The target is a bacterial DUF1905 domain-containing protein.

Target sequence: MAAAPPVSVTGRAEVRAIDERLLLPLPAEASGALPSRGQVAADAVLDGHALSTVIEPDGRQGHWLRIDDELRQALDLRDGAAVEFTLTPTRTWPEPAIPEDFAAALAEADDLEETWASITPMARWEWVRWIGATRSEDTRARRVAVSVDRLRHGARRPCCFNLASCTDPDLSRSGKLRI

Starting minibinder sequence: GKVTKEDIYRVLLELIKKHLPNQHISEEDIELSHESLVKAVEGGFDPDLPLQILKNHARLIDDPKEREEYLTDYEALKEFFRLIEEIRKRKGEQ

Modelled complex:
Amino acid sequence: MAAAPPVSVTGRAEVRAIDERLLLPLPAEASGALPSRGQVAADAVLDGHALSTVIEPDGRQGHWLRIDDELRQALDLRDGAAVEFTLTPTRTWPEPAIPEDFAAALAEADDLEETWASITPMARWEWVRWIGATRSEDTRARRVAVSVDRLRHGARRPCCFNLASCTDPDLSRSGKLRI
Amino acid sequence: GKVTKEDIYRVLLELIKKHLPNQHISEEDIELSHESLVKAVEGGFDPDLPLQILKNHARLIDDPKEREEYLTDYEALKEFFRLIEEIRKRKGEQ
């Protein structure tokens, strides 16, 4: 039995800066139409520019889109820019960018290559998300080590009570996107 | 009564042993890896939201074995909150 295709969500949103980071908070109507209050993989079209992305929760049961340097440069985005969007939730998750320290730890753990490839793409995003949810270098290093140890011993996902929170350490306060 | 960190770690160790019997994890590593769950129990929480997310994410996974992983985590988290609530009731009756 084939699942029905997800419904596209269209709208207009305004780019926002928090400190020097740009992001695209979604209007409540668009966010409410998404299939999860947590992370949502989607094919996005922003002002005609297509990309595959993972839509992030904001800790207030809403969502925001990450604007990386490539997207910012492609659309010449600035604080306050209006963006037309079409978001189509997808079952095909893009691969997360694995930060250098975690990538190095995974590479040194030869025994984990099959495991890392076999967990779900959703789970890979959750591990990266948890490792990065701190500004402390010591805590981050410990999370990398614990992630490797947990994966080695059968865990396929980190413990996630924060599935609907904003965990970006630069953009959030107490699990919520800063206003 | 009040649920203590010792209560929480005991429940977590029980559930890890049940679901991941080969994992030998120190109490320090349990605390770090389950920090958000511990904080939720200590500070009050809405258990329904993370449970709904796990169930919704499972519905988006086509491979039945991978989907079952999320459903197993969903059931484990439900059991965790049920066990914590039982401890609260016992301590409240004393």

Every structure and outcome here comes from computational predictions of the interface, not from measurements.

## Trial 1: Ile61 to Pro

With the binder's Ile61 changed to Pro, the predicted interaction is badly undermined. Isoleucine reaches from a loop to the target's Met122, whereas proline finds no lasting partner and the binder shifts position. Proline restricts the backbone, which may force this loop into an unsuitable shape. The starting sequence remains the working design.

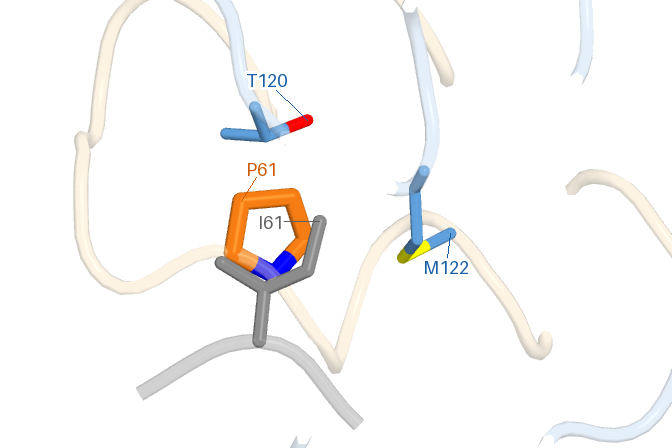
Ile61 to Pro, with the old side chain in gray, the new one in orange, and target residues Thr120 and Met122 in blue. In every panel, a dashed line is a polar contact in that particular model; some don't hold up in repeat predictions, and the text doesn't count them.

## Trial 2: Leu32 to Ile

For Leu32 to Ile in helix 2, the call is weaker predicted binding than the working design. Leucine rests against the target's Arg142 and Arg143. Isoleucine keeps the first contact but trades packing on Arg143 for a backbone hydrogen bond. Branching closer to the backbone may fit the arginines' long carbon stems less well.

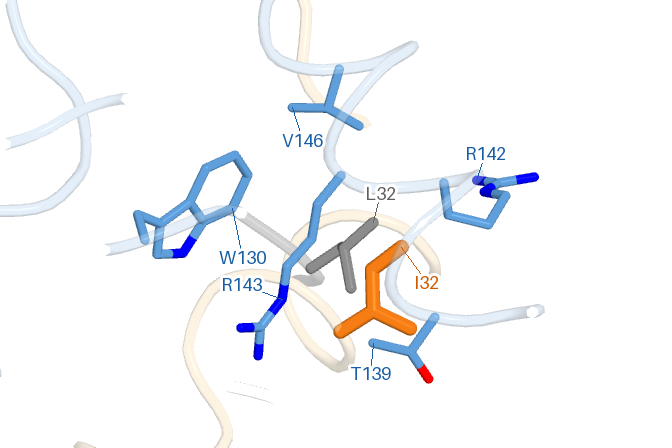
Leu32 to Ile among target residues Trp130, Thr139, Arg142, Arg143 and Val146.

## Trial 3: Gln23 to Met and Arg88 to Lys

In the variant with Gln23 to Met and Arg88 to Lys, the binder's modelled hold is much weaker. Loop residue 23 still lies against the target's Arg150 and His153, but methionine gives up glutamine's hydrogen bond to Arg150. Position 88 in helix 4 has no stable target contact either way. The lost bond is a plausible cause, though neither mutation is tested alone.

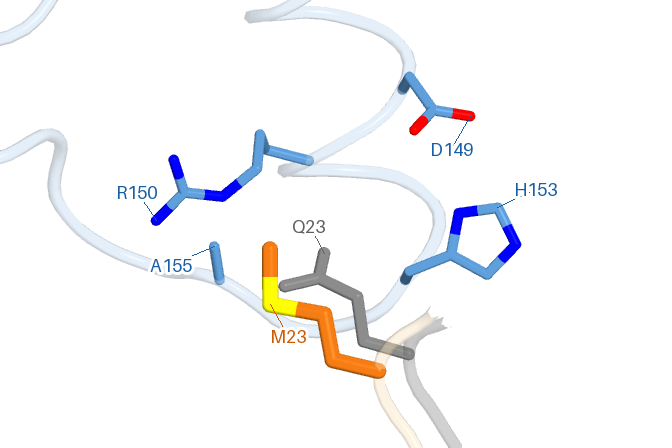
Gln23 to Met with target residues Asp149, Arg150, His153 and Ala155.

## Trial 4: Glu35 to Tyr

The computed binding verdict on Glu35 to Tyr is far worse. This helix 2 glutamate forms a salt bridge with the target's Arg143, which a bulky, neutral tyrosine cannot reproduce. The variant cannot be placed reliably on the target, so that explanation is tentative.

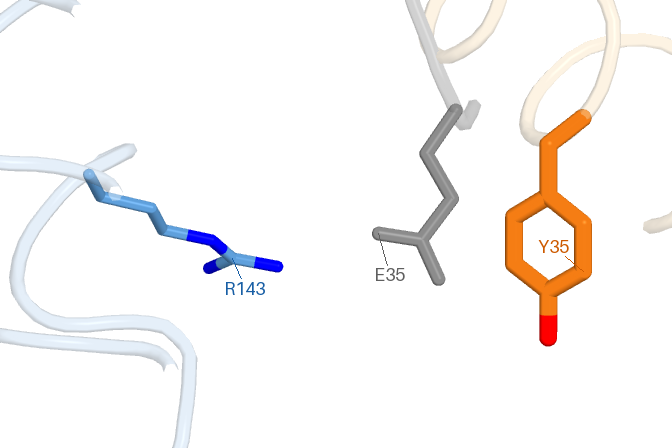
Glu35 to Tyr beside target Arg143, with the variant laid onto the earlier design's pose.

## Trial 5: Asn56 to Arg

When Asn56 becomes Arg in helix 3, predicted binding suffers greatly. Asparagine only grazes the target's Pro35, while arginine presses against it and hydrogen-bonds to its backbone. Elsewhere, the binder's Leu20 and Gln23 lose packing against the target's His153 to Ala155 stretch. The local gain may come at the expense of the wider fit.

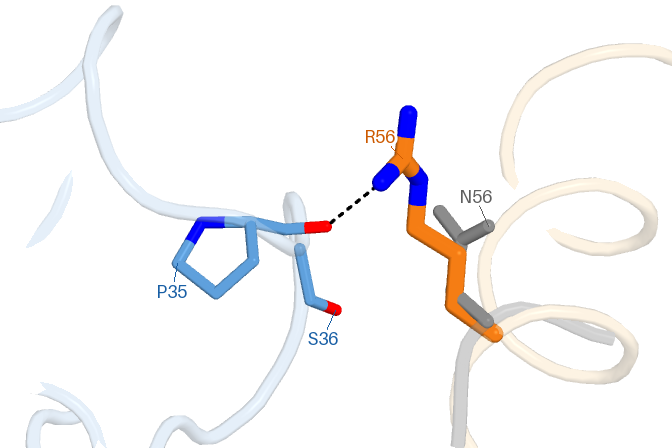
Asn56 to Arg beside target residues Pro35 and Ser36.

## Trial 6: Arg59 to Gln

Think of Arg59 to Gln as a downgrade to predicted binding. At this helix 3 position, both side chains merely brush the target's Arg91. Removing a positive charge near an arginine sounds helpful, but contacts elsewhere show both gains and losses and offer no clear explanation.

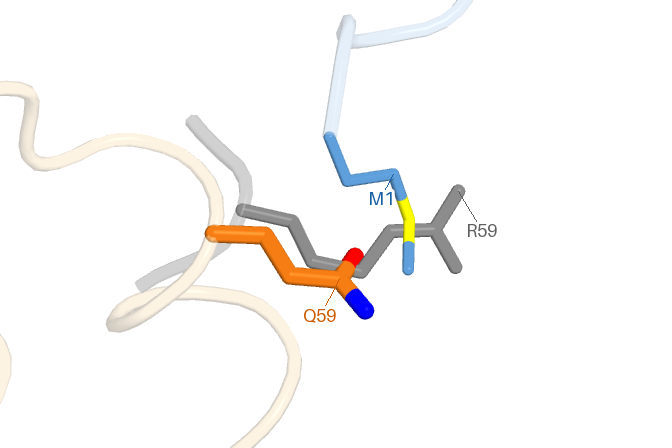
Arg59 to Gln with target residue Met1.

## Trial 7: Leu32 to Glu

Changing Leu32 to Glu severely undermines the modelled interaction. Leucine's packing against the target's Arg142 and Arg143 gives way to faint contact with Thr139 and Arg143, and the binder moves. Despite their positive charge, these arginines seem to offer this helix 2 position a nonpolar surface that glutamate suits poorly.

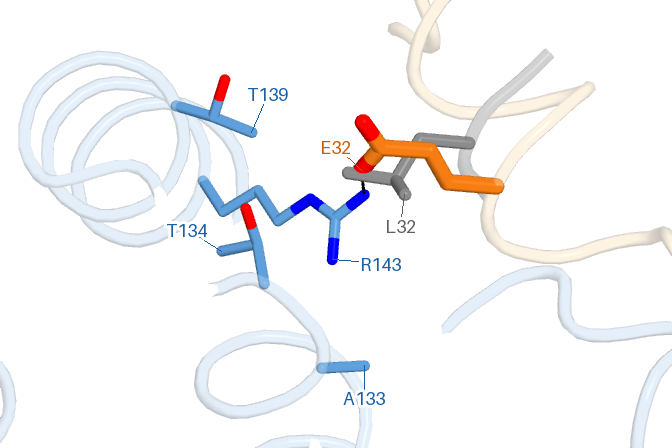
Leu32 to Glu near target residues Ala133, Thr134, Thr139 and Arg143, with the old binder laid onto the new pose.

## Trial 8: Asp46 to Asn

For Asp46 to Asn, the call is improved predicted binding, and the mutation enters the working design. This loop aspartate only skims the target's Phe161, and asparagine has no consistent target contact. Removing the charge might help indirectly, but the contacts do not explain the gain.

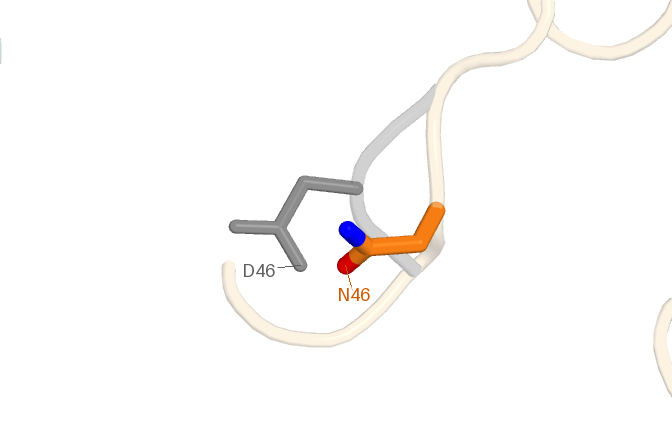
Asp46 to Asn, with no target residue close enough to draw.

## Trial 9: Leu60 to Met

In the Leu60 to Met variant, the binder's predicted hold is about the same, so the working design keeps leucine. In helix 3, leucine lies against the target's Met122, whereas methionine just reaches Arg91. The binder's Gln23 gains contacts with the target's Arg150, perhaps offsetting the lost packing.

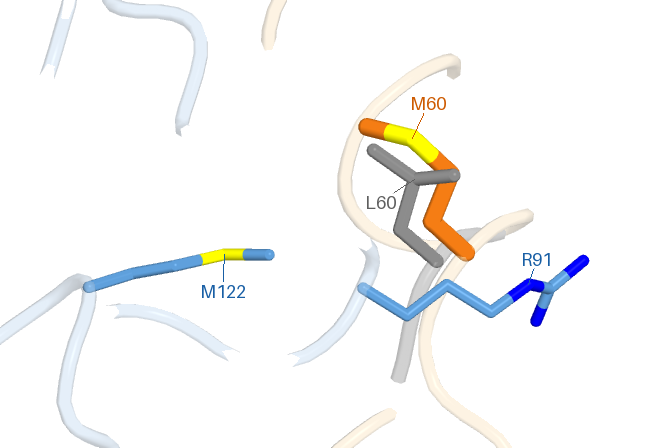
Leu60 to Met with target residues Arg91 and Met122.

## Trial 10: Pro50 to Lys

The verdict on Pro50 to Lys in helix 3 is much worse predicted binding. Lysine keeps proline's contact with the target's Phe161 and adds a hydrogen bond to its backbone. However, helix 2 rearranges its contacts, with the binder's Glu28 replacing Asp29 in a salt bridge to the target's Arg142. That wider rearrangement may outweigh the new bond.

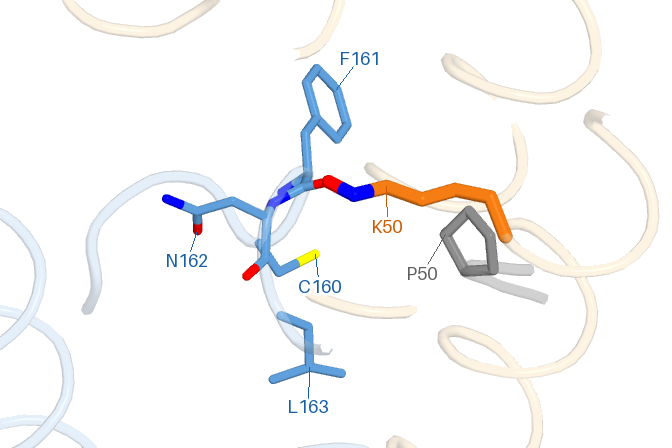
Pro50 to Lys beside target residues Cys160 to Leu163, with the old binder laid onto the new pose.

## Trial 11: Ile61 to Thr

When Ile61 becomes Thr, predicted binding improves, and the mutation joins Asn46 in the working design. Isoleucine's packing on the target's Met122 gives way to light contact with Thr120 and Met122. Farther off, the binder's Glu28 gains packing and a salt bridge at the target's Arg142, while its Asp29 and Glu35 lose salt bridges. A large hydrophobic residue seems unnecessary in this loop, which fits the idea that proline's problem is backbone shape.

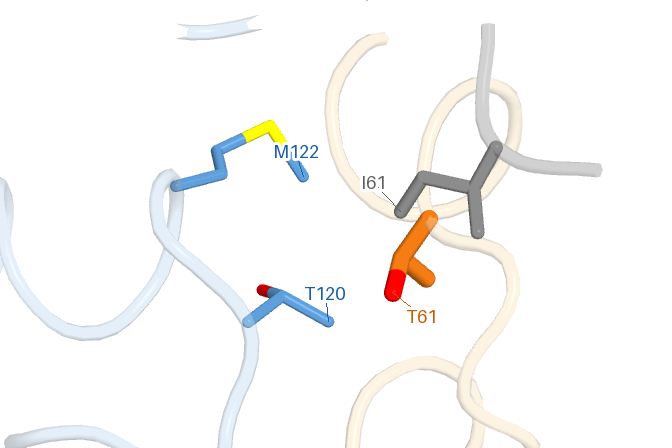
Ile61 to Thr beside target residues Thr120 and Met122.

## Trial 12: Tyr70 to Lys

Think of Tyr70 to Lys as a major downgrade to expected binding. From helix 4, tyrosine nestles against the target's Met122, Glu126 and Arg157 and hydrogen-bonds to Glu126. Lysine makes a salt bridge with Glu126, but loses Met122 and brings a positive charge close to Arg157. A neutral ring with a hydroxyl probably suits this mixed-charge patch better.

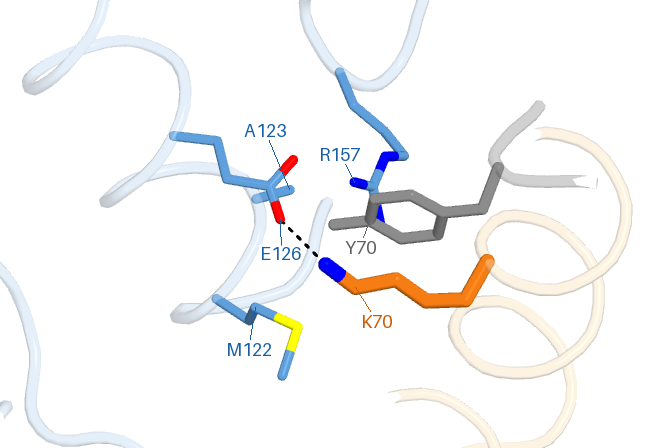
Tyr70 to Lys among target residues Met122, Ala123, Glu126 and Arg157.

## Trial 13: Pro50 to Lys and Leu60 to Met

With Pro50 to Lys and Leu60 to Met together, the predicted interaction is reinforced, and both helix 3 mutations enter the working design. Lys50 settles against the target's Leu163, which proline hardly reaches. Met60 retains a backbone hydrogen bond to the target's Arg91 and adds packing there. Meanwhile, the binder's Leu15, Ile16 and Leu20 gain contact with the target's Phe161, plausibly burying its ring better.

Neither mutation helps alone in the earlier trials, but those predate Thr61. The gain could reflect the pairing, the changed background or both.

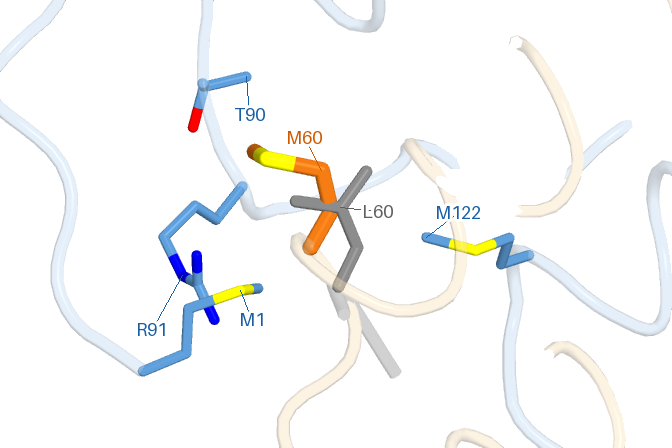
Leu60 to Met with target residues Met1, Thr90, Arg91 and Met122.

## Trial 14: Asp63 to Trp and Phe81 to Ile

For Asp63 to Trp with Phe81 to Ile, the call is greatly weakened predicted binding. In the working design, the loop's Asp63 forms a salt bridge with the target's Arg156, and Phe81 in helix 4 leans on the target's Leu163. Losing either the charge or the ring could matter, but the variant has no reliable placement and the two effects cannot be separated.

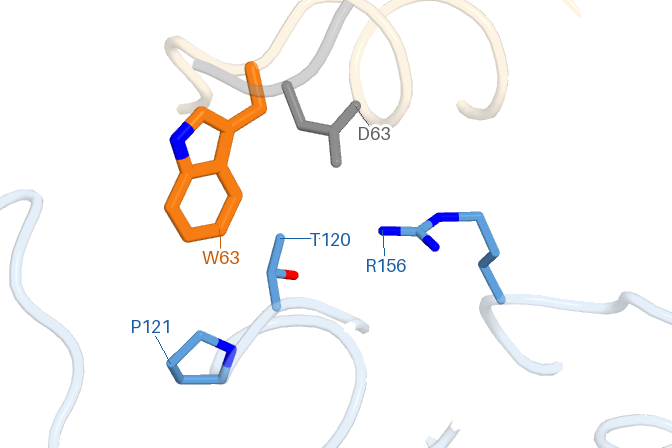
Asp63 to Trp with target residues Thr120, Pro121 and Arg156.

## Trial 15: Leu12 to Met and Ser36 to Phe

In the variant with Leu12 to Met and Ser36 to Phe, the binder's computed hold is weaker. Position 12 in helix 1 keeps its contact with the target's Phe161. In helix 2, phenylalanine spreads across the target's Trp130, Arg143, Leu163 and Ala164 but forfeits serine's hydrogen bond to the Leu163 backbone. The binder's Asp29 and Ser33 also lose hydrogen bonds to the target's Asn162. Extra packing may not repay those losses, though either mutation could be responsible.

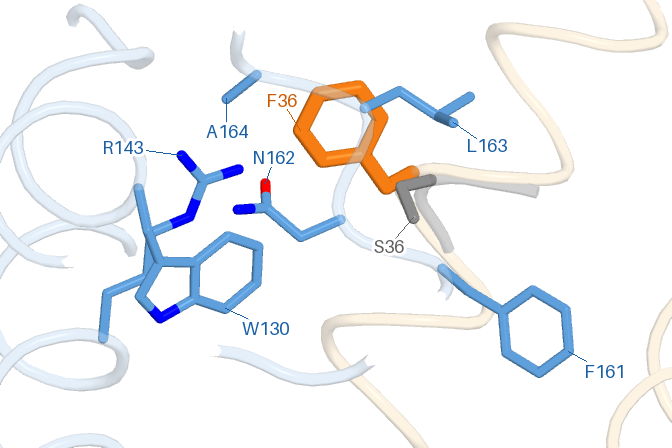
Ser36 to Phe among target residues Trp130, Arg143 and Phe161 to Ala164.

## Trial 16: Leu32 to Phe and Ala40 to Lys

The predicted binding verdict on Leu32 to Phe with Ala40 to Lys, both in helix 2, is far worse. Position 32 exchanges the target's Trp130 for Thr139, while position 40 makes only glancing contact before and after. The binder shifts, and its Leu12, Leu15 and Ile16 all leave the target's Phe161. Added bulk at either site may pry that cluster apart.

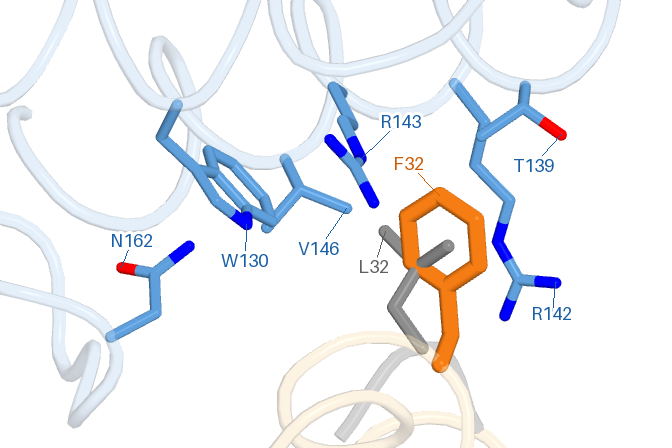
Leu32 to Phe among target residues Trp130, Thr139, Arg142, Arg143, Val146 and Asn162.

## Trial 17: Ser33 to Ala

When Ser33 becomes Ala in helix 2, predicted binding is essentially unaffected, and the working design keeps serine. Alanine preserves the packing on the target's Phe161 and the backbone hydrogen bond to Asn162. Serine's additional side-chain bond to Asn162 therefore appears dispensable.

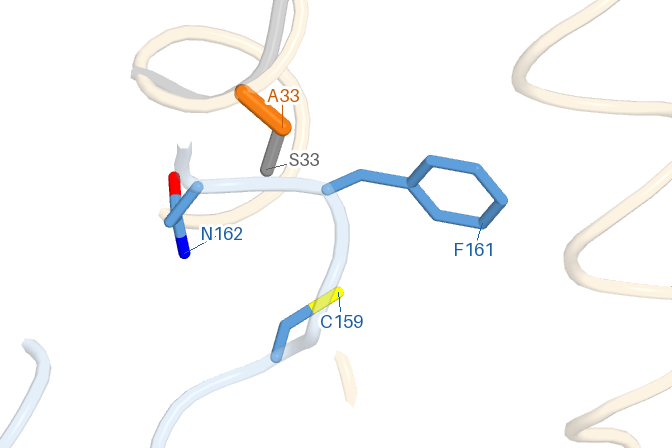
Ser33 to Ala beside target residues Cys159, Phe161 and Asn162.

## The final design

The best design comes from trial 13 and carries Asp46 to Asn, Pro50 to Lys, Leu60 to Met and Ile61 to Thr. It is predicted to bind far better than the start, with a confidently modelled interface.

Final sequence: GKVTKEDIYRVLLELIKKHLPNQHISEEDIELSHESLVKAVEGGFNPDLKLQILKNHARMTDDPKEREEYLTDYEALKEFFRLIEEIRKRKGEQ

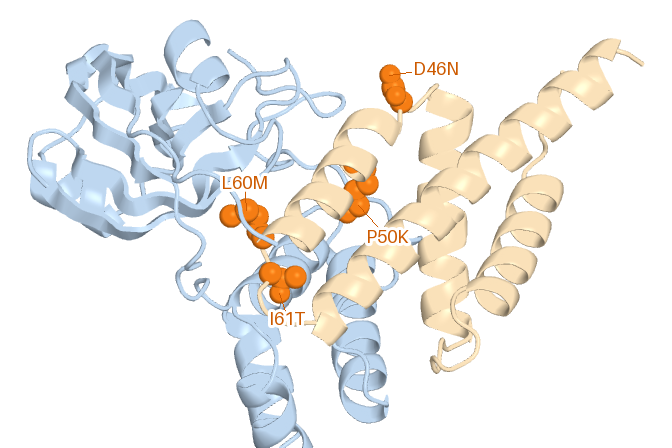
The final complex, with the target in pale blue, the binder in pale orange and side chains that differ from the start as orange spheres.

## What this target wants

The predictions favor a hydrophobic cradle for the target's Phe161 and Leu163. In the final model, binder residues Leu12, Leu15, Ile16, Leu20, Leu37, Leu77 and Phe80 surround the first, while Phe45, Lys50 and Phe81 help cover the second. Leucine is the best residue tried at binder position 32, where it meets the target's Trp130, Arg142, Arg143 and Val146. At position 70, tyrosine supplies both aromatic packing and hydrogen bonds.

Around these sites, the models favor acidic side chains facing the target's arginines: Glu28 and Glu35 with Arg142, Asp29 with Arg150, Asp62 with Arg91, Asp63 and Glu69 with Arg156, and Asp73 with Arg157. They also prefer neutral, polar Asn46 and Thr61 in the binder's loops, with Lys50 and Met60 added together. Hydrogen-bonding side chains at binder positions 23 and 36 look worth keeping, though that evidence comes from paired mutations.

The predictions argue against proline at 61, glutamate or isoleucine at 32, lysine at 70, tyrosine at 35, arginine at 56 and glutamine at 59. Be wary of larger side chains that gain a local contact while disturbing the fit elsewhere.